Target, a bacterial DUF4445 domain-containing protein: MNVLSGNISSMIFKQVVTGGMGDITLDSGLLNVFMELDGRKNLGMVAQKTGLNMGEIRNAISKLLKMKLVESSTENILMVEGEFFNFLNAQLSLAVGPIAGVLIEDEIVNMGHGIASFPASKAAELVEIISMTIEHEEKRSVFKVSMVKKLKEKGY

Starting design, a 67-residue minibinder: SIVRFTFSDGSRIVLRYDPRAPLRDVLARMRREARRRGIVLRPNGDIRMQPGPEGFTEEELRELAAQ

The two are predicted to dock like this:
């Protein structure tokens, strides 16, 4: 029950797979929140999608937990830090020049994200895709070695 | 498995479902069917979910057989 203390906007919840459910009752507001809990969106995003404030979200999550319809996701979505993107830009610039920033931004958007909210679990994929834009094999190898080291350092 | 949803206006929807599937899938099917039938979901209206077949009417069982 202490899991809902403090700021909850970064927490992620997912639905419990049903089997042999008993008689339950939901209202439309609670149902709307429940339908957004996919184990990927944090509660801040759920609030935006449902139009509810964080107090209302907290109440809804508390009810869903009590009914055992949801659980906190063990996959906390760690976001990539700006320092990593600065490093990525610097390394890619060595290989492709000043268009590096455009290439990075374009791929982040193509993957369905924004630079301020890019999940760490996809950082390795981003690096691999961007590496394919480097035509010169030696430059590509240098880029990949540097970025693999950085990914390991950050725990991505 | 079978389930009955009862809405605040007294309307009822019965569905077959796979108990291994996520509850979200069953609820999405229920919402689509409610929309198709013109059932209005009031903001504070309850939606009661009752597993069957205990207490299901003959009409409800007939509806399930047609699915």
């Amino acid at each position: 029950m202490n899991v809902l203390s403090g700021n909850i906007s970064s927490m992620i919840f997912k639905q419990v797979v049903t089997g042999g459910m008993g008689d339950i009752t939901l209202d439309s507001g609670l149902l709307n929140v429940f339908m957004e809990l996919d184990g990927r969106k944090n509660l801040g995003m759920v609030a935006q999608k449902t139009g509810l404030n964080m107090g209302e979200i907290r109440n809804a999550i508390s009810k869903l937990l009590k009914m055992k319809l949801v659980e906190s996701s063990t996959e906390n979505i760690l976001m990539v830090e700006g320092e990593f993107f600065n490093f990525l830009n610097a390394q890619l610039s060595l290989a492709v020049g000043p268009i590096a920033g455009v290439l990075i931004e374009d791929e982040i958007v193509n993957m369905g994200h924004g630079i301020a909210s890019f999940p760490a679990s996809k950082a390795a994929e981003l690096v691999e895709i961007i590496s394919m834009t480097i035509e010169h094999e030696e430059k590509r190898s240098v880029f990949k070695v540097s970025m693999v080291k950085k990914l390991k350092e950050k725990g991505y | 498995s079978i389930v009955r949803f009862t809405f605040s206006d007294g309307s009822r929807i019965v569905l077959r479902y796979d108990p291994r599937a996520p509850l979200r899938d069953v609820l999405a099917r229920m919402r689509r069917e409610a929309r198709r039938r013109g059932i209005v979901l009031r903001p504070n209206g309850d939606i009661r979910m009752q597993p069957g077949p205990e207490g299901f009417t003959e009409e409800e069982l007939r509806e399930l057989a047609a699915q």

The site combined a target strand (Ile24 to Asp27), a helical face (Leu31, Asn32, Phe34, Met35) and nearby residues including Gln15, Met21 and Ser28. The binder's third strand paired with the target strand, while its first helix lay against the helical face.

All structures and binding outcomes here were computed predictions, and none was measured experimentally. Each trial was compared with the reference, meaning the best design up to that point. Changed residues are always the binder's.

## Trial 1: Asp46 to Ile

Asp46, on the pairing strand, rested against the target's Thr25. With Ile there, the score was essentially level, and the reference stayed. Ile only grazed target Thr25, Leu26 and Asp27, so a hydrophobic side chain apparently had little to bury.

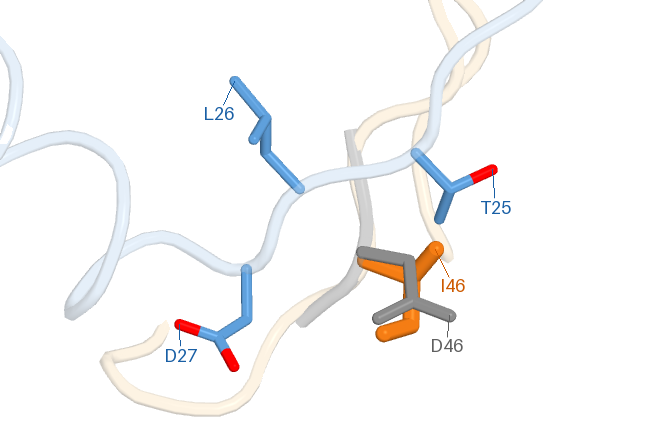
Asp46 to Ile near target Thr25, Leu26 and Asp27, with the old side chain gray, the new one orange and target residues blue. These views use one predicted model apiece and draw its polar contacts as dashes; the text goes by what most predictions agree on, which may be fewer bonds.

## Trial 2: Pro22 to Val

Pro22, in the loop before the first helix, brushed the target's Thr18. The Val variant was predicted to bind better and became the reference. Val made only glancing contact with target Gln15 and Met21, too little to explain the gain, though replacing proline may have let the loop settle differently.

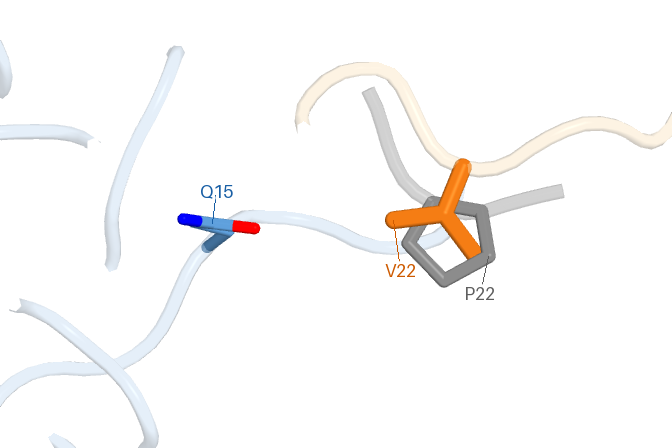
Pro22 to Val, with target Gln15.

## Trial 3: Arg31 to Phe

Arg31, in the first helix, lay on the target's Leu31 and hydrogen-bonded to its Asn32. Phe was heavily disfavored by the calculation and was dropped. The variant could not be placed on the target with confidence, so any explanation from its contacts would be a guess.

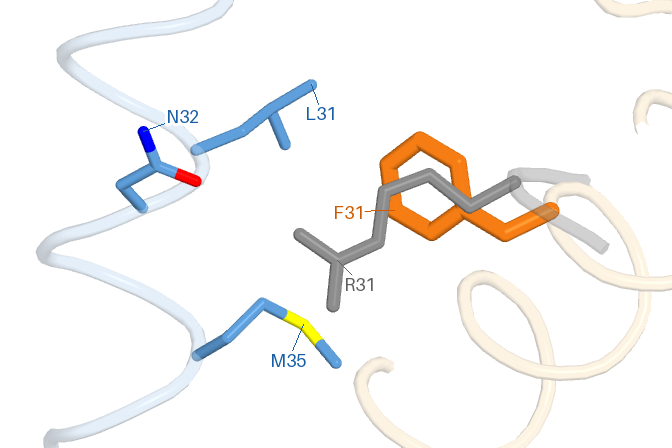
Arg31 to Phe, with target Leu31, Asn32 and Met35.

## Trial 4: Arg24 to His

Arg24, also in that helix, touched target Gln15 and Met35 and hydrogen-bonded to the Met35 backbone. His was superior by the score and was carried forward. It kept both packing partners but hydrogen-bonded to Gln15 instead, while binder Val22 gained target Val17 and binder Pro51 gained target Asp23. A compact polar ring probably suited this partly polar spot.

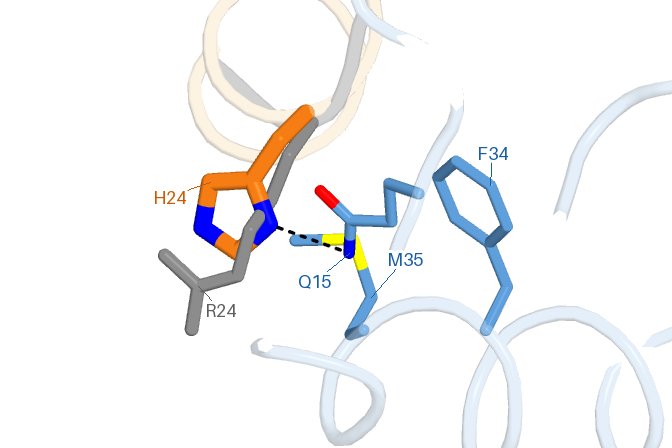
Arg24 to His, with target Gln15, Phe34 and Met35.

## Trial 5: Arg31 to Ser

In the current reference, Arg31 leaned on target Leu31 without the Asn32 hydrogen bond. The Ser variant was predicted to bind far worse and was discarded. Ser scarcely reached Leu31, suggesting that arginine's long aliphatic stem provided useful cover.

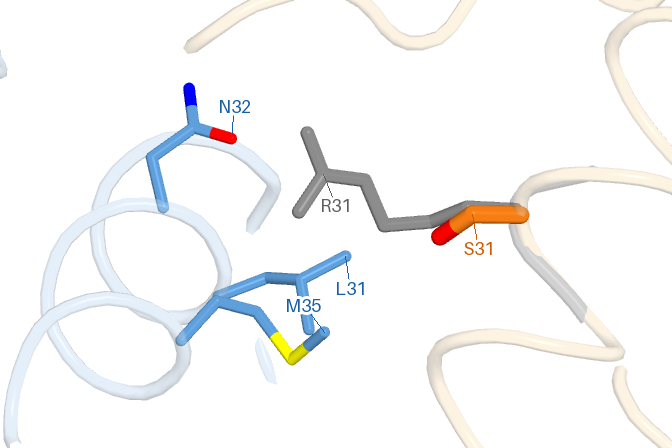
Arg31 to Ser, with target Leu31, Asn32 and Met35.

## Trial 6: Met49 to Ile

Met49, on the pairing strand, contacted target Met21 and Ile24 and formed a backbone hydrogen bond with Ile24. Ile proved far inferior by the score, so Met stayed. Its own contacts survived, but others vanished: binder Tyr17 with target Met21, Val22 with target Val17, and the His24 hydrogen bond to target Gln15. Branching near the backbone may have nudged the binder out of position.

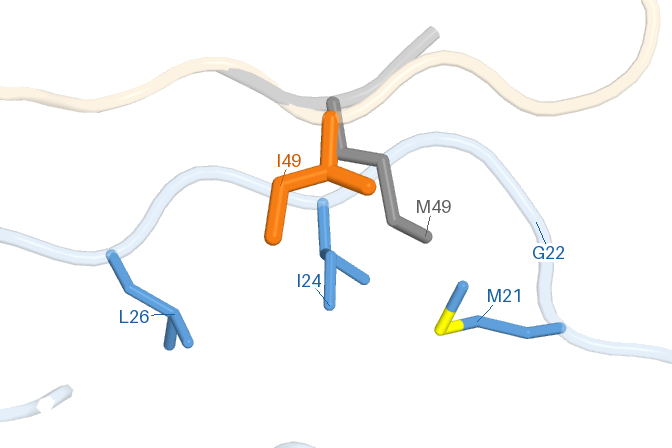
Met49 to Ile, with target Met21, Gly22, Ile24 and Leu26.

## Trial 7: Leu27 to Met

Leu27, in the first helix, sat against target Leu31, Phe34 and Met35. The calculation strongly disfavored Met, and it was not kept. Met lost Phe34, and the contacts gained in trial 4 disappeared, although binder Arg42 picked up a backbone hydrogen bond to target Ser28. A slender, flexible chain probably filled this hydrophobic patch poorly.

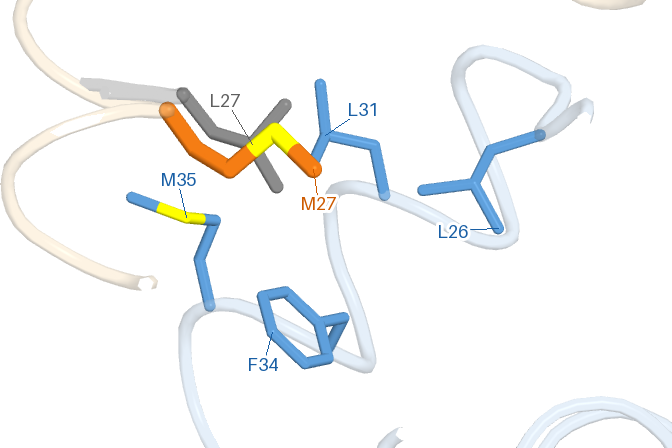
Leu27 to Met, with target Leu26, Leu31, Phe34 and Met35.

## Trial 8: Tyr17 to Lys

Tyr17, on the binder's second strand, lay against target Met21. With Lys, predicted binding was far worse, and the reference stood. No reliable placement emerged. Swapping a ring for a charged chain might have harmed the Met21 contact, the binder's own fold, or both.

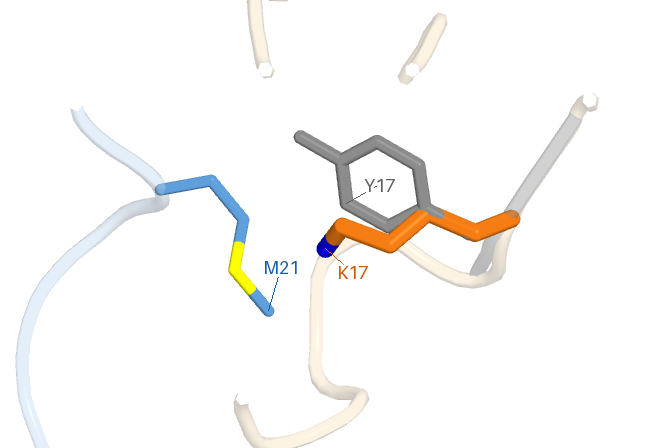
Tyr17 to Lys beside target Met21, with the variant laid onto the earlier design's pose.

## Trial 9: Arg31 to Phe

This change was tried again, now with His24 present and Arg31 resting on target Leu31. Phe was again far inferior by the score and was rejected. This time it packed against target Leu31 and Met35, and binder Arg42 and Ile47 gained contacts with target Ser28. These additions did not explain the loss. Taken with the Ser result, it suggested a need for both length and a polar tip.

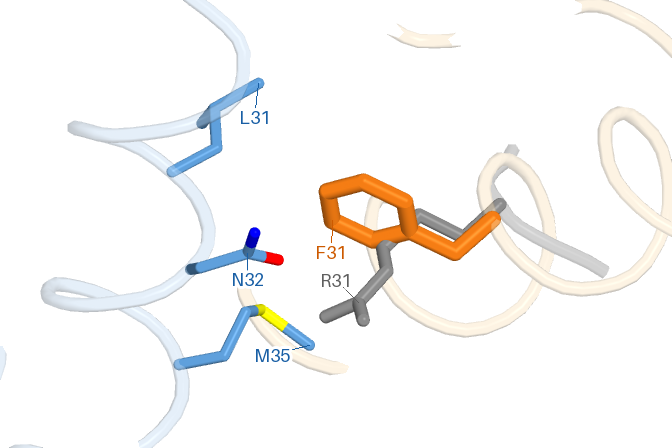
Arg31 to Phe, with target Leu31, Asn32 and Met35.

## Trial 10: Leu41 to Arg

Leu41, in the loop before the pairing strand, just reached target Ser28. The Arg variant was predicted to bind worse and was set aside. Arg skimmed target Ser28, Leu31 and Asn32, while binder Arg31 gained target Met35 and Arg42 made a backbone hydrogen bond to Ser28. The contacts offered no clear cause, but leucine may have helped support the loop.

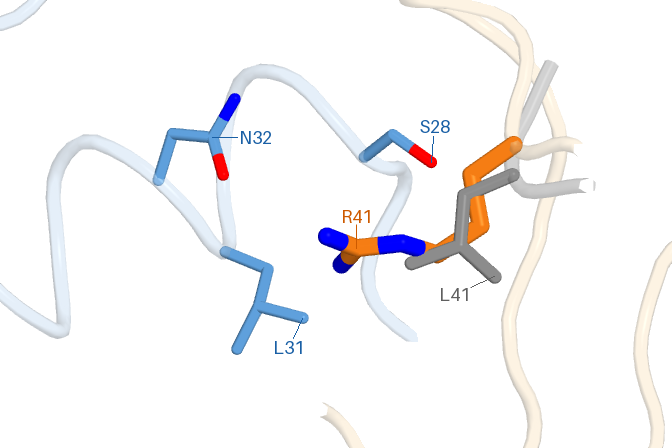
Leu41 to Arg, with target Ser28, Leu31 and Asn32.

## Trial 11: His24 to Met

His24 touched target Gln15 and Met35 and hydrogen-bonded to Gln15. Met was disfavored by the calculation, so His remained. Met preserved the packing but lost the hydrogen bond, and binder Val22 came away from target Val17. As with the earlier Arg, missing the bond to Gln15 was a plausible cost.

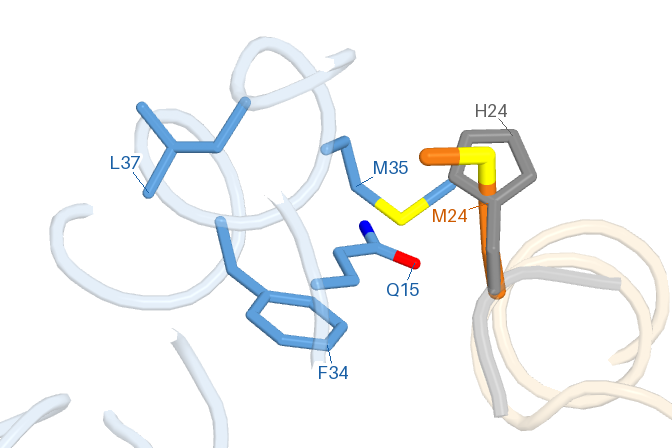
His24 to Met, with target Gln15, Phe34, Met35 and Leu37.

## Trial 12: Gly45 to Leu and Gly52 to Asn

Both glycines were in loops. Gly45 lightly touched target Leu26, Asp27 and Ser28, whereas Gly52 had no lasting target contact. The pair was favored by the calculation, and both changes entered the reference.

Leu41, Pro43 and Leu45 of the binder now made backbone hydrogen bonds with target Ser28. Binder Arg31 gained target Met35, Asp46 left target Thr25, and Asn52 stayed clear of the target. Replacing flexible Gly45 may have organized the loop, but neither change was tested alone.

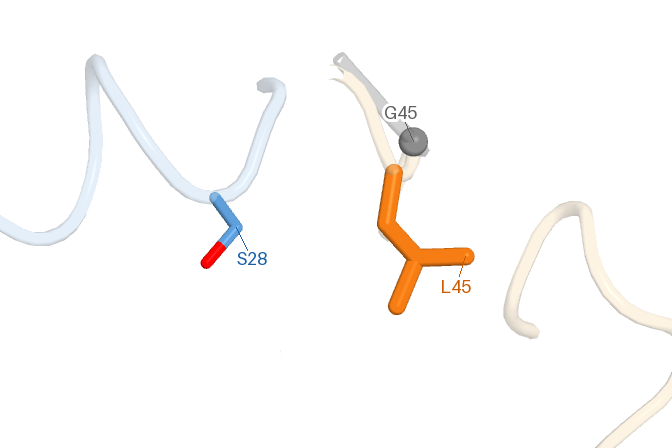
Gly45 to Leu, with target Ser28.

## Trial 13: Met30 to Val and Asp46 to Ser

Met30, in the first helix, grazed target Leu31, and Asp46 sat near the like-charged target Asp27. The double variant was predicted to bind about as well as the reference and was not adopted. Val30 had no persistent target contact, and Ser46 only brushed the target strand. Binder Arg31 regained its bond to target Asn32, while Leu27 lost target Met35. Any relief of charge repulsion was either small or offset.

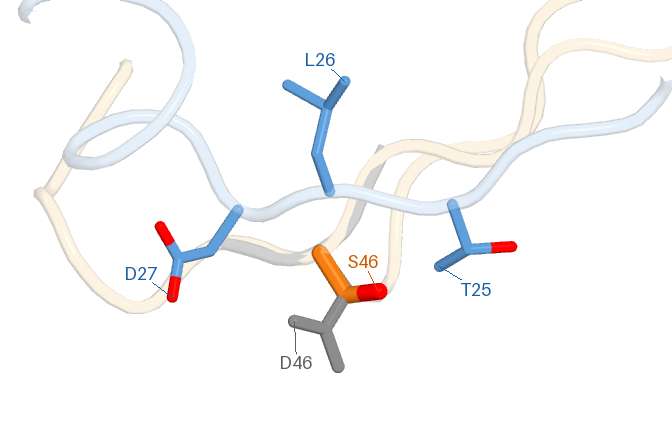
Asp46 to Ser, with target Thr25, Leu26 and Asp27.

## Trial 14: His24 to Trp and Met49 to Val

His24 hydrogen-bonded to target Gln15 and packed on it and Met35, while Met49 covered target Met21 and Ile24. Together the changes were far inferior by the score, and neither was kept. Trp traded the Gln15 bond for one to the Met35 backbone, and Val held Ile24 but lost Met21. Both echoed weaker choices seen earlier, though their shares of the loss could not be separated.

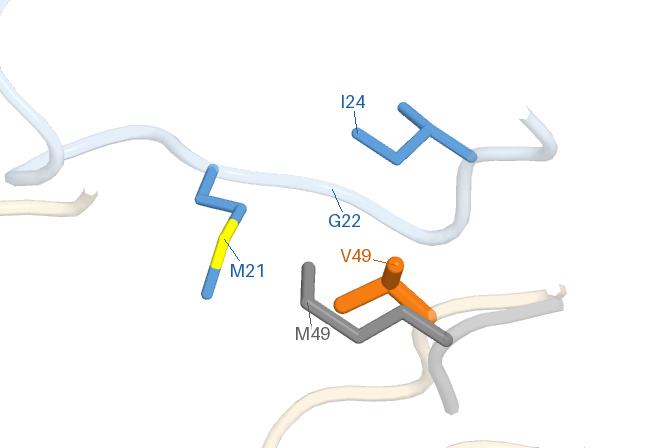
Met49 to Val, with target Met21, Gly22 and Ile24.

## Trial 15: Leu27 to Phe

Leu27 still contacted target Leu31, Phe34 and Met35. The Phe variant was predicted to bind better and became the reference. The ring kept all three partners and added target Leu26, although binder Pro51 lost target Asp23. Broad, rigid bulk seemed to fill the patch better than either Leu or Met.

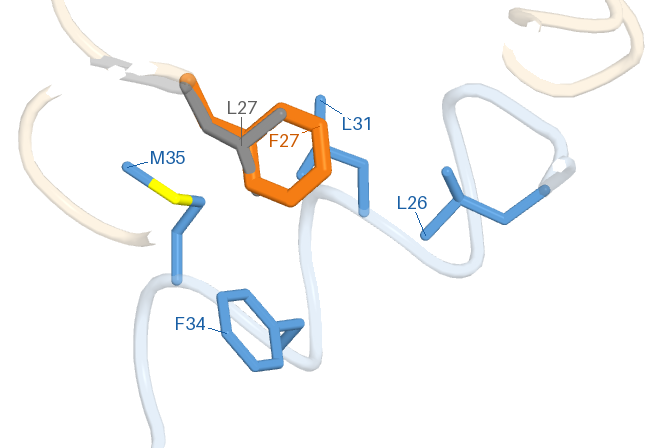
Leu27 to Phe, with target Leu26, Leu31, Phe34 and Met35.

## Trial 16: Ile47 to Leu

Ile47, on the pairing strand, made a backbone hydrogen bond with target Leu26 and touched target Ser28. The calculation disfavored Leu, so Ile stayed. Leu kept the bond but shifted its packing from Ser28 to Leu26, which binder Phe27 then lost. The two side chains may have competed for the same space.

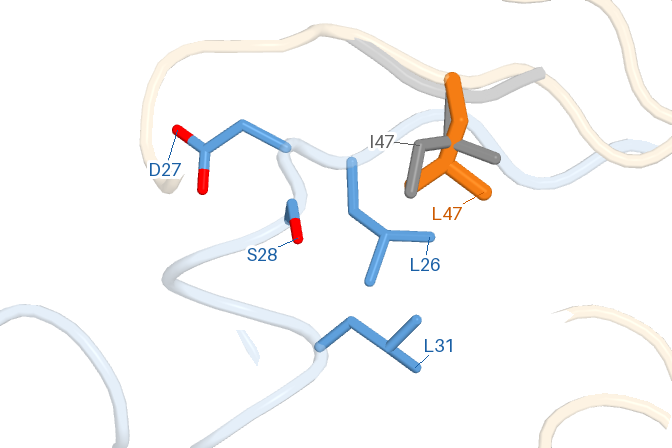
Ile47 to Leu, with target Leu26, Asp27, Ser28 and Leu31.

## Trial 17: Leu45 to Met

Leu45 was hydrogen-bonded to target Ser28, backbone to backbone. Met was roughly equivalent by the score, leaving the reference in place. The bond persisted, though binder Arg31 lost target Met35. This position appeared to work mainly through its backbone.

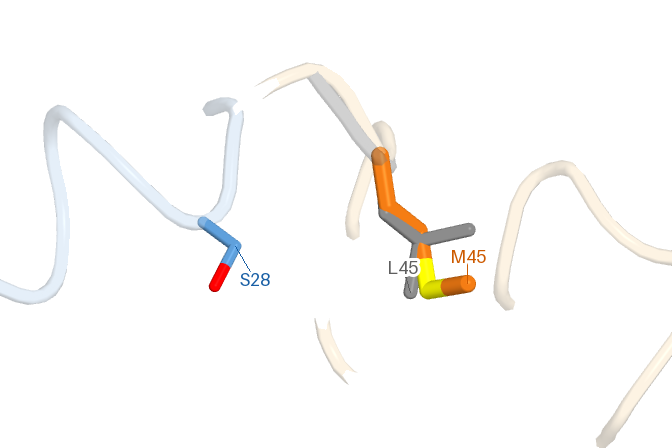
Leu45 to Met, with target Ser28.

## What the predictions favor

The best design came from trial 15 and carried Val22, His24, Phe27, Leu45 and Asn52. It was predicted to bind far better than the start, with a confidently modelled interface.

Final sequence: SIVRFTFSDGSRIVLRYDPRAVLHDVFARMRREARRRGIVLRPNLDIRMQPNPEGFTEEELRELAAQ

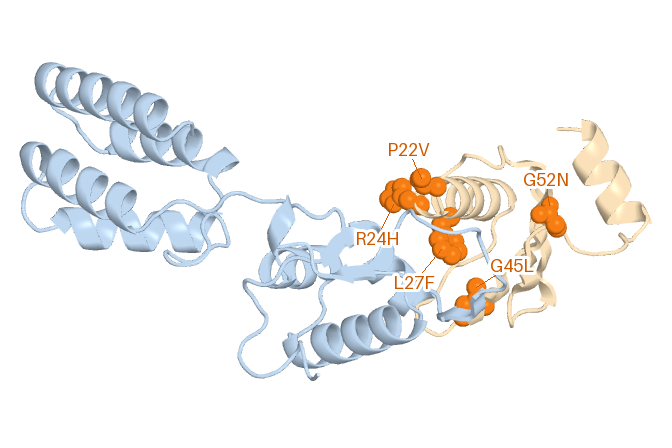
The final complex, with the target pale blue, the binder pale orange and side chains that differ from the start as orange spheres.

The predictions favored a binder that paired with the target's strand and covered the hydrophobic surface beside it. Binder Ile47 and Met49 made the backbone pairing with target Leu26 and Ile24, Arg48 formed a salt bridge with target Asp23, and the loop from 41 to 45 gripped target Ser28 through backbone hydrogen bonds.

On the binder's helix, the preferred side chains were a large aromatic at 27 for target Leu26, Leu31, Phe34 and Met35, a compact hydrogen-bonding ring at 24 for target Gln15, and a long, polar-tipped Arg at 31. Around target Met21, the calculation preferred Tyr17 and unbranched Met49, with Val rather than Pro at 22. Binder position 46 was tolerant, and 45 accepted Leu or Met.

The choices to avoid, by these predictions, were Lys at 17, Met at 24 or 27, Ser or Phe at 31, Arg at 41, Leu at 47, and Ile, or probably Val, at 49. Even swaps between similar hydrophobic residues could be costly when they disturbed neighboring contacts.